Side-chain replacements in a minibinder against a PAS fold-4 domain

The target was a PAS fold-4 domain-containing protein from Rhodobacterales.

Target sequence: MLDSLKTALEDIDEARATGVALDARTAMLMSCSRDCVKLMTPNGSLRYMSRNGRCVMEIDDLNAILGKKWWSLWPDSARGMLTRAVEEASEGHCVNFVAECPTAKGRPACWDVTVIGVPDRTGVITEIMSVSALTEAPARGLTIT

Starting binder: SVLIMAMFRKMYERSVKGRYEKVIEQLKELEEKGEDDGDEELKELARAFKDLAEDSRDWVYNN

Structure prediction before any mutation:
């Protein structure tokens, strides 16, 4: 079985176990991406992190991060920026920033991050999605659109 | 939503596109192998995932 197809199926199964439904098209895209895709509640509690994202972040155990606030994975100095990003995404805005966050094993890394709200069938935002891509770009504060 | 699709387009173009075309090619080869070997389960599974991969790519660009 192709490694990407296996990854997509595992992402669907693991997310379902946490209460997150990933559609097959999203899982296929995530399986071919090195970006870290996270799903969280509107108050920032982590519900899922993509398998490829966990690999890049050097996170060995999904259960160790489930339920934690997203900003708990970041340096304390980033908390205000991340809480603002989640708040703005919950209101329907697209948020982008570039910031440093080491991997779980302490390796330095810088990330280009996009944060959005995910509406349910009724149009109410019930989830927040973030996509973090490794970057060489300099740090940059929030762009809210 | 429009924002979700824009984010997936950015992710696709940044890091997904080349790998995705290779996956589609590999799935085409698996479909052919299933046909050649008379392995109907392999053929139909490979076709279904190939169709999904192509649909996902089109979905990113077609909203």
């Amino acid at each position: 079985m192709l490694d990407s197809l296996k990854t997509a199926l595992e992402d669907i199964d693991e997310a379902r176990a946490t209460g997150v439904a990933l559609d097959a098209r999203t899982a296929m895209l995530m399986s071919c991406s090195r970006d870290c895709v996270k799903l969280m509640t509107p108050n920032g509690s982590l519900r899922y992190m993509s398998r490829n994202g966990r690999c890049v972040m050097e996170i060995d155990d999904l259960n160790a991060i489930l339920g934690k606030k997203w900003w708990s994975l970041w340096p304390d100095s980033a908390r205000g920026m991340l809480t603002r990003a989640v708040e703005e995404a919950s209101e329907g805005h697209c948020v982008n920033f570039v910031a440093e966050c080491p991997t779980a094993k302490g390796r330095p890394a810088c990330w280009d991050v996009t944060v959005i709200g995910v509406p349910d069938r009724t149009g109410v935002i019930t989830e927040i999605m973030s996509v973090s891509a490794l970057t060489e770009a300099p740090a940059r504060g929030l762009t809210i659109t | 939503s429009v924002l979700i699709m824009a984010m997936f387009r950015k992710m696709y173009e940044r890091s997904v596109k080349g790998r995705y075309e290779k996956v589609i090619e590999q799935l085409k080869e698996l479909e052919e192998k299933g046909e050649d070997d008379g392995d109907e389960e392999l053929k139909e599974l490979a076709r279904a995932f190939k169709d999904l991969a192509e649909d996902s790519r089109d979905w990113v660009y077609n909203n």

No experiment stands behind these structures or binding outcomes; all are predictions.

1. The first candidate changed the binder's I to F at position 4 and M to Q at position 7. These helix 1 residues lay on the target's strands, I4 against I116 and V118, and M7 against T114, I116, M129 and V131. Predicted affinity decreased sharply, and the start remained the reference. No reliable pose emerged, possibly because a polar amide suited this largely hydrophobic patch poorly.

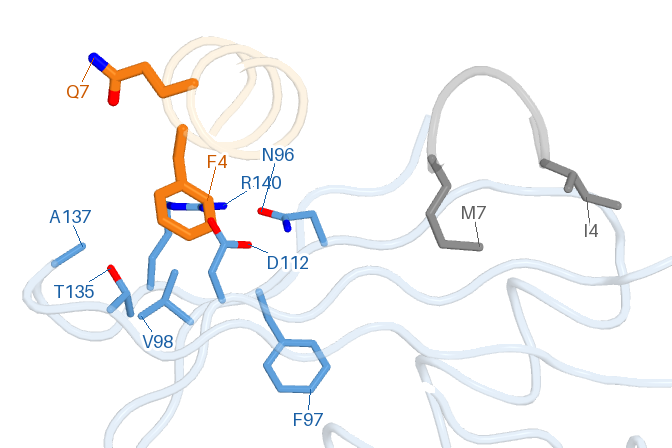
I to F at position 4 and M to Q at position 7, overlaid on the reference pose near target N96, V98 and D112, with old side chains gray, new ones orange and target residues blue. Throughout, dashed lines are the polar contacts of just the one model drawn; the text follows the consensus of the predictions, so the two can differ.

2. I to F at position 4 was next paired with F to M at position 8, where the phenylalanine had touched target T26, L29 and M129. This candidate scored far above the start and became the reference. Binder F4 met target I116 and M129, while M8 retained T26. Moving the ring along the helix may have improved packing, though neither replacement was tested alone.

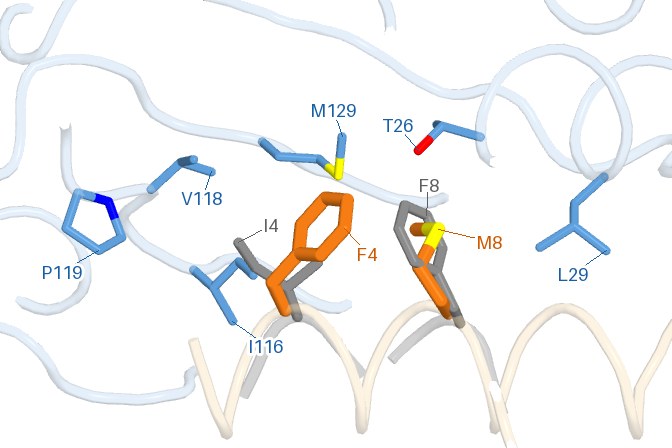
I to F at position 4 and F to M at position 8, with target T26, L29, I116 and M129.

3. L to K at position 3 and L to R at position 52 replaced leucines that had touched target C94 and I116, and A24, R25 and M28, respectively. The pair was predicted to be very harmful and gave no dependable complex. Both put charge into nonpolar contacts, and target R25 may have repelled the new arginine.

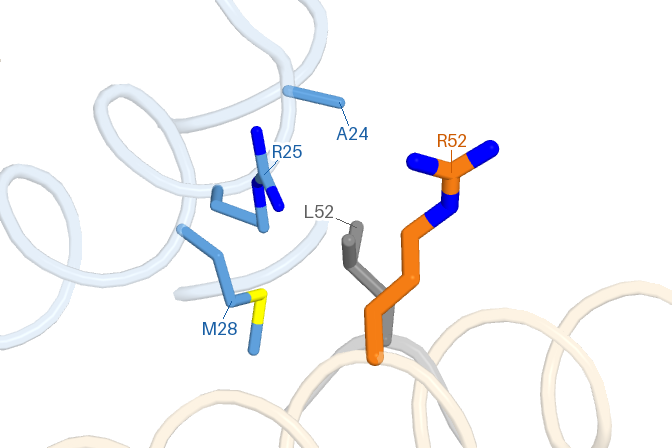
L to R at position 52, overlaid on the reference pose by target A24, R25 and M28.

4. In helix 1, K to Q at position 10 accompanied Y to I at position 12. The lysine had hydrogen-bonded to target T114, and the tyrosine had rested on L29. The candidate ranked far lower. Its placement was uncertain, so the contacts offered no explanation.

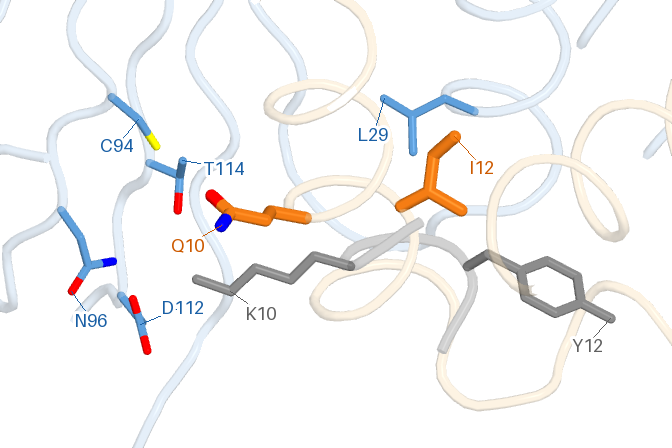
K to Q at position 10 and Y to I at position 12, with target L29, D112 and T114.

5. M to E at position 7 came with S to R at position 15. The methionine had covered the target's strands, while the loop serine hydrogen-bonded to target S33 and D35. Predicted affinity decreased steeply, with no credible pose. Burying a carboxylate was probably costly, and arginine may have been too long for the serine's site.

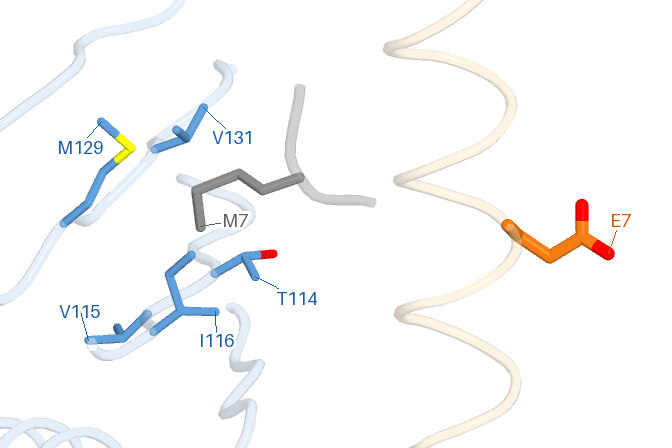
M to E at position 7, overlaid on the reference pose by target I116, M129 and V131.

6. F to V at position 4 and S to A at position 15 altered the ring on target I116 and M129 and the serine bonded to S33 and D35. The candidate scored far below the reference and could not be placed reliably. Reduced hydrophobic bulk, the missing hydroxyl or both could have been responsible.

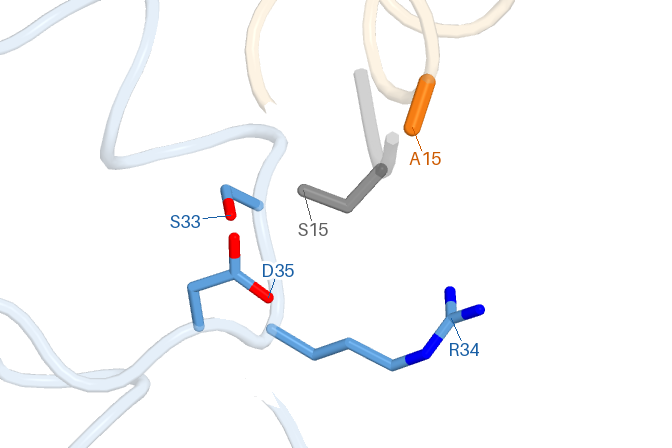
S to A at position 15, overlaid on the reference pose by target S33 and D35.

7. S to H at position 15 changed that serine again, alongside F to Y at position 49, whose helix 3 ring had contacted target L5 and L9. The candidate ranked lower. Binder H15 only grazed target C32 and D35, and Y49 kept just L5. The lost hydrogen bonds and a hydroxyl among leucines were both plausible costs.

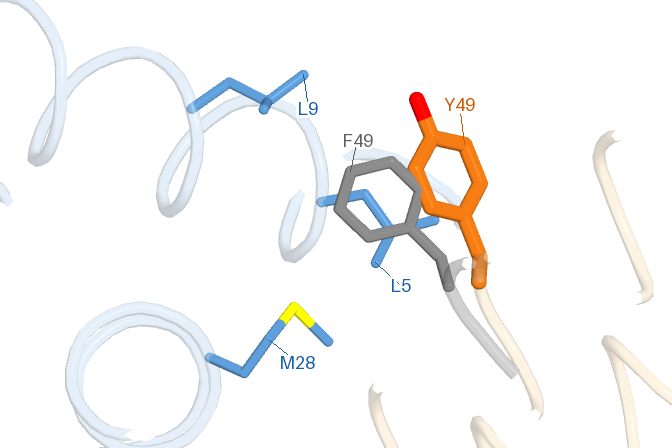
F to Y at position 49, with target L5, L9 and M28.

8. Helix 2 received R to A at position 19 and V to A at position 23. The arginine had packed against target C32 and bonded to its backbone, close to the like-charged R34; the valine had only brushed target S4 and C32. Predicted affinity decreased greatly, leaving no trustworthy pose. Lost contact may have outweighed any relief of charge repulsion.

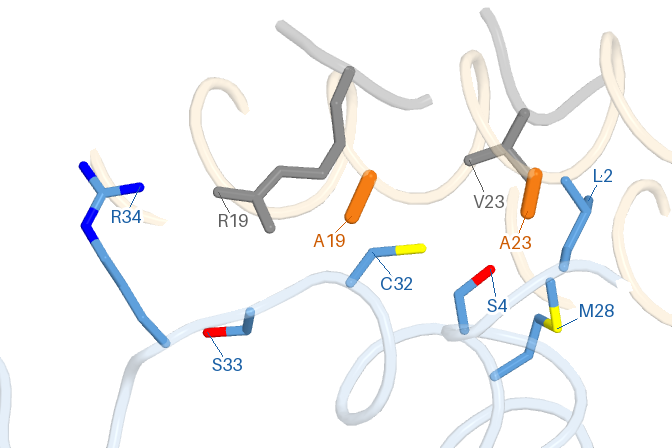
R to A at position 19 and V to A at position 23, overlaid on the reference pose by target S4, C32 and R34.

9. L to M at position 27 was combined with S to D at position 56. The leucine had no consistent partner in this reference, while the serine sat against target R25 and L29. The candidate ranked far lower, its binding mode unresolved. Despite the nearby arginine, the site may have been too enclosed for aspartate.

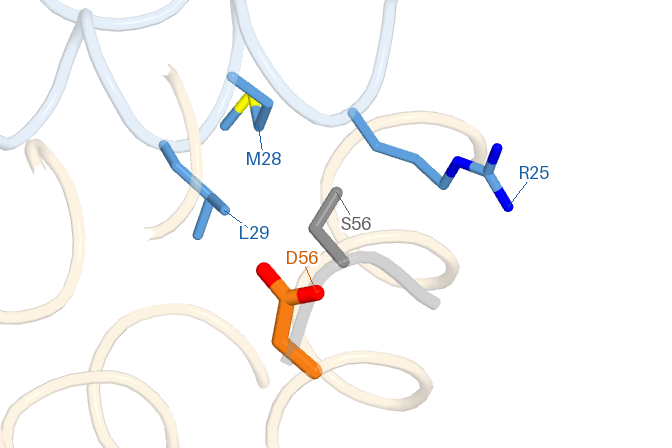
S to D at position 56, overlaid on the reference pose by target R25, M28 and L29.

10. Y to K at position 20 and F to W at position 49 replaced rings lying on target L29 and C32, and L5 and L9, respectively. This scored far below the reference. Binder W49 reached target L9, I12, A27, M28 and S31, but K20 found no stable partner, and S15 lost its bond to target D35. The tryptophan's wider reach may have come at the expense of fit elsewhere.

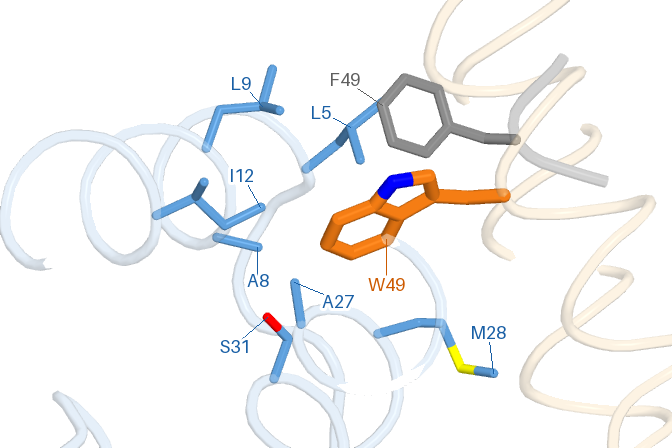
F to W at position 49, with target L5, L9, I12 and M28.

11. Y to L at position 20 changed the same tyrosine, together with Q to K at position 26, which had made no lasting contact. Predicted affinity increased, and both replacements were carried forward. Binder L20 settled on target M28 and C32, and K26 on M1 and L2. Leucine may have fitted the target helix more neatly, or lysine's methylene chain may have added useful packing.

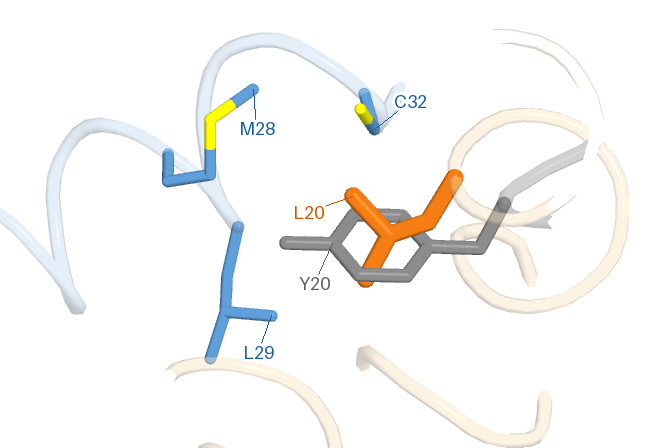
Y to L at position 20, with target M28, L29 and C32.

12. R to F at position 19 came with L to F at position 20. Both old residues had touched target C32, with the arginine also hydrogen-bonding to S4 and the leucine contacting M28. The pair was predicted to be strongly harmful. No convincing complex formed, perhaps because adjacent rings crowded the site.

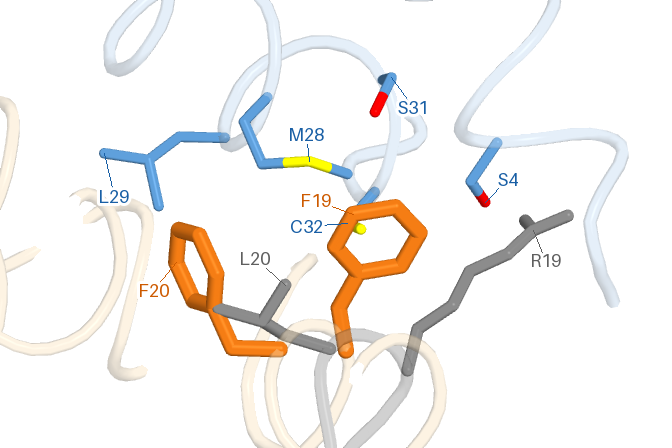
R to F at position 19 and L to F at position 20, overlaid on the reference pose by target S4, M28 and C32.

13. Helix 3 took A to G at position 46, which had no regular target partner, and L to Y at position 52, which had lain against target A24 and M28. The candidate ranked higher and became the reference. Binder Y52 kept those contacts, added target L5 and hydrogen-bonded to the A24 backbone. Since G46 still made no persistent contact, tyrosine seemed the likelier contributor, though it was not isolated.

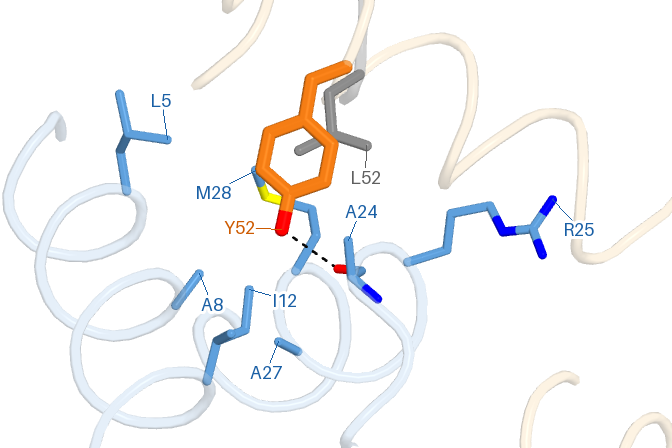
L to Y at position 52, with target L5, A24 and M28.

14. R to M at position 14 was tried with L to V at position 27. The arginine had formed a salt bridge with target D35 and touched A133, and the leucine had met target L2. Predicted affinity decreased sharply, and the pose was uncertain. Methionine could not preserve the charge pair, which may explain part of the drop.

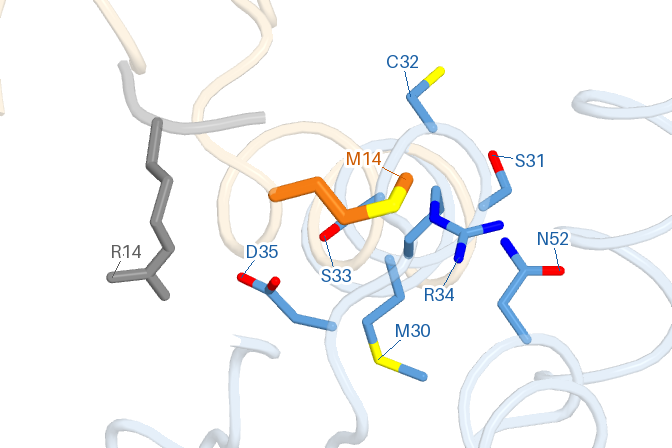
R to M at position 14, overlaid on the reference pose by target S33, R34 and D35.

15. M to L at position 7 accompanied K to D at position 22. The methionine had spanned target T114, V115, I116, M129 and V131, whereas the lysine had no firm contact. The candidate scored below the reference. Binder L7 reached only target T114 and I116, and D22 gained no partner, suggesting that methionine's length and flexibility mattered as well as its hydrophobicity.

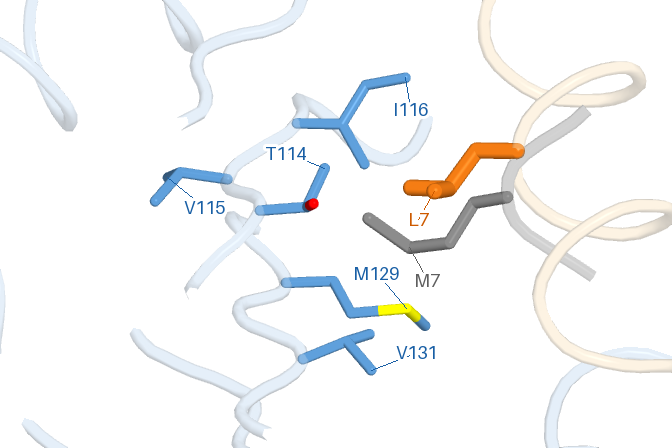
M to L at position 7, with target T114, I116, M129 and V131.

16. L to F at position 27 and A to F at position 53 enlarged a residue on target L2 and another that skimmed M28. This ranked far lower. Binder F27 contacted target M1 and L2, and F53 met M28, but binder Y52 lost target L5. The extra bulk may have disturbed neighboring packing, although the contacts hardly explained so large a drop.

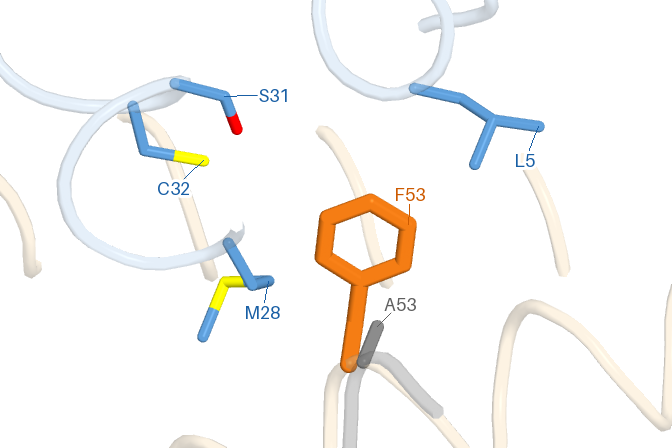
A to F at position 53, with target L5, M28 and C32.

17. F to W at position 49 was paired with Y to V at position 52. Both old rings had touched target L5, and the tyrosine also A24 and M28. The combination was predicted to be harmful. Binder W49 met target L9, I12 and M28, while V52 kept A24 and M28. Losing target L5 and the backbone hydrogen bond probably contributed.

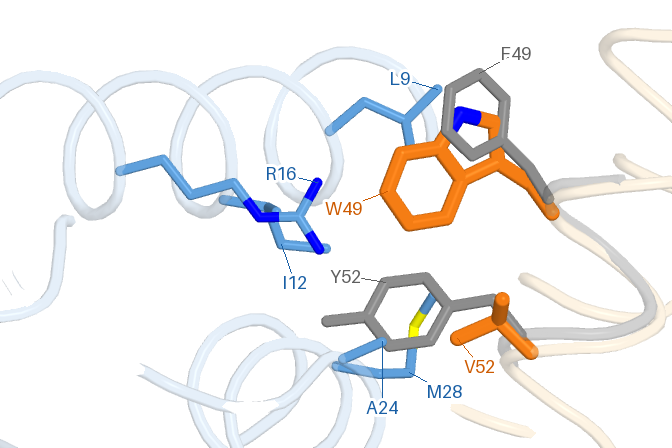
F to W at position 49 and Y to V at position 52, with the reference binder overlaid on the new pose by target L9, I12, A24 and M28.

18. S to Q at position 15 and W to Q at position 59 replaced the serine bonded to target S33 and the ring covering R25, T26 and L29. Predicted affinity decreased greatly, with no reliable placement. Glutamine may have been too long for the first site and too small and polar for the second.

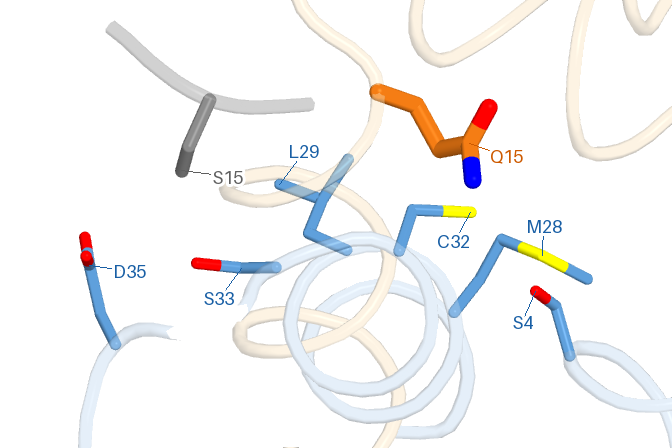
S to Q at position 15, overlaid on the reference pose by target C32, S33 and D35.

The best design was candidate 13, which ranked far higher than the start and had a confidently predicted interface. It carried I to F at position 4, F to M at position 8, Y to L at position 20, Q to K at position 26, A to G at position 46 and L to Y at position 52.

Final binder: SVLFMAMMRKMYERSVKGRLEKVIEKLKELEEKGEDDGDEELKELGRAFKDYAEDSRDWVYNN

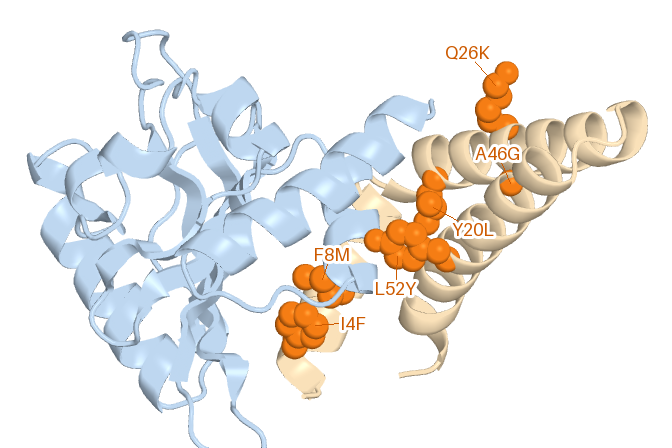
The final complex, with the target pale blue, the binder pale orange and side chains that differ from the start as orange spheres.

The predictions favored hydrophobic coverage of both the target's strands and its helices, though paired replacements left each positional preference an inference. Against the strands around target I116 and M129, they favored an aromatic ring at binder position 4 and a long, flexible methionine at 7. Against the helices, they favored binder L20, F49 and W59, plus a tyrosine at 52 able both to pack and to bond to the target backbone. Near target S33 and D35, the preferred binder residues were polar: R14 for the salt bridge and a small hydrogen-bonding serine at 15.

The predictions disfavored candidates that put charge at binder positions 3, 7, 20, 52 or 56, glutamine at 7 or 59, or new rings at 19, 20, 27 and 53. Every candidate that replaced binder S15, R19, L27 or F49 also ranked lower, even when the new side chain touched more of the target.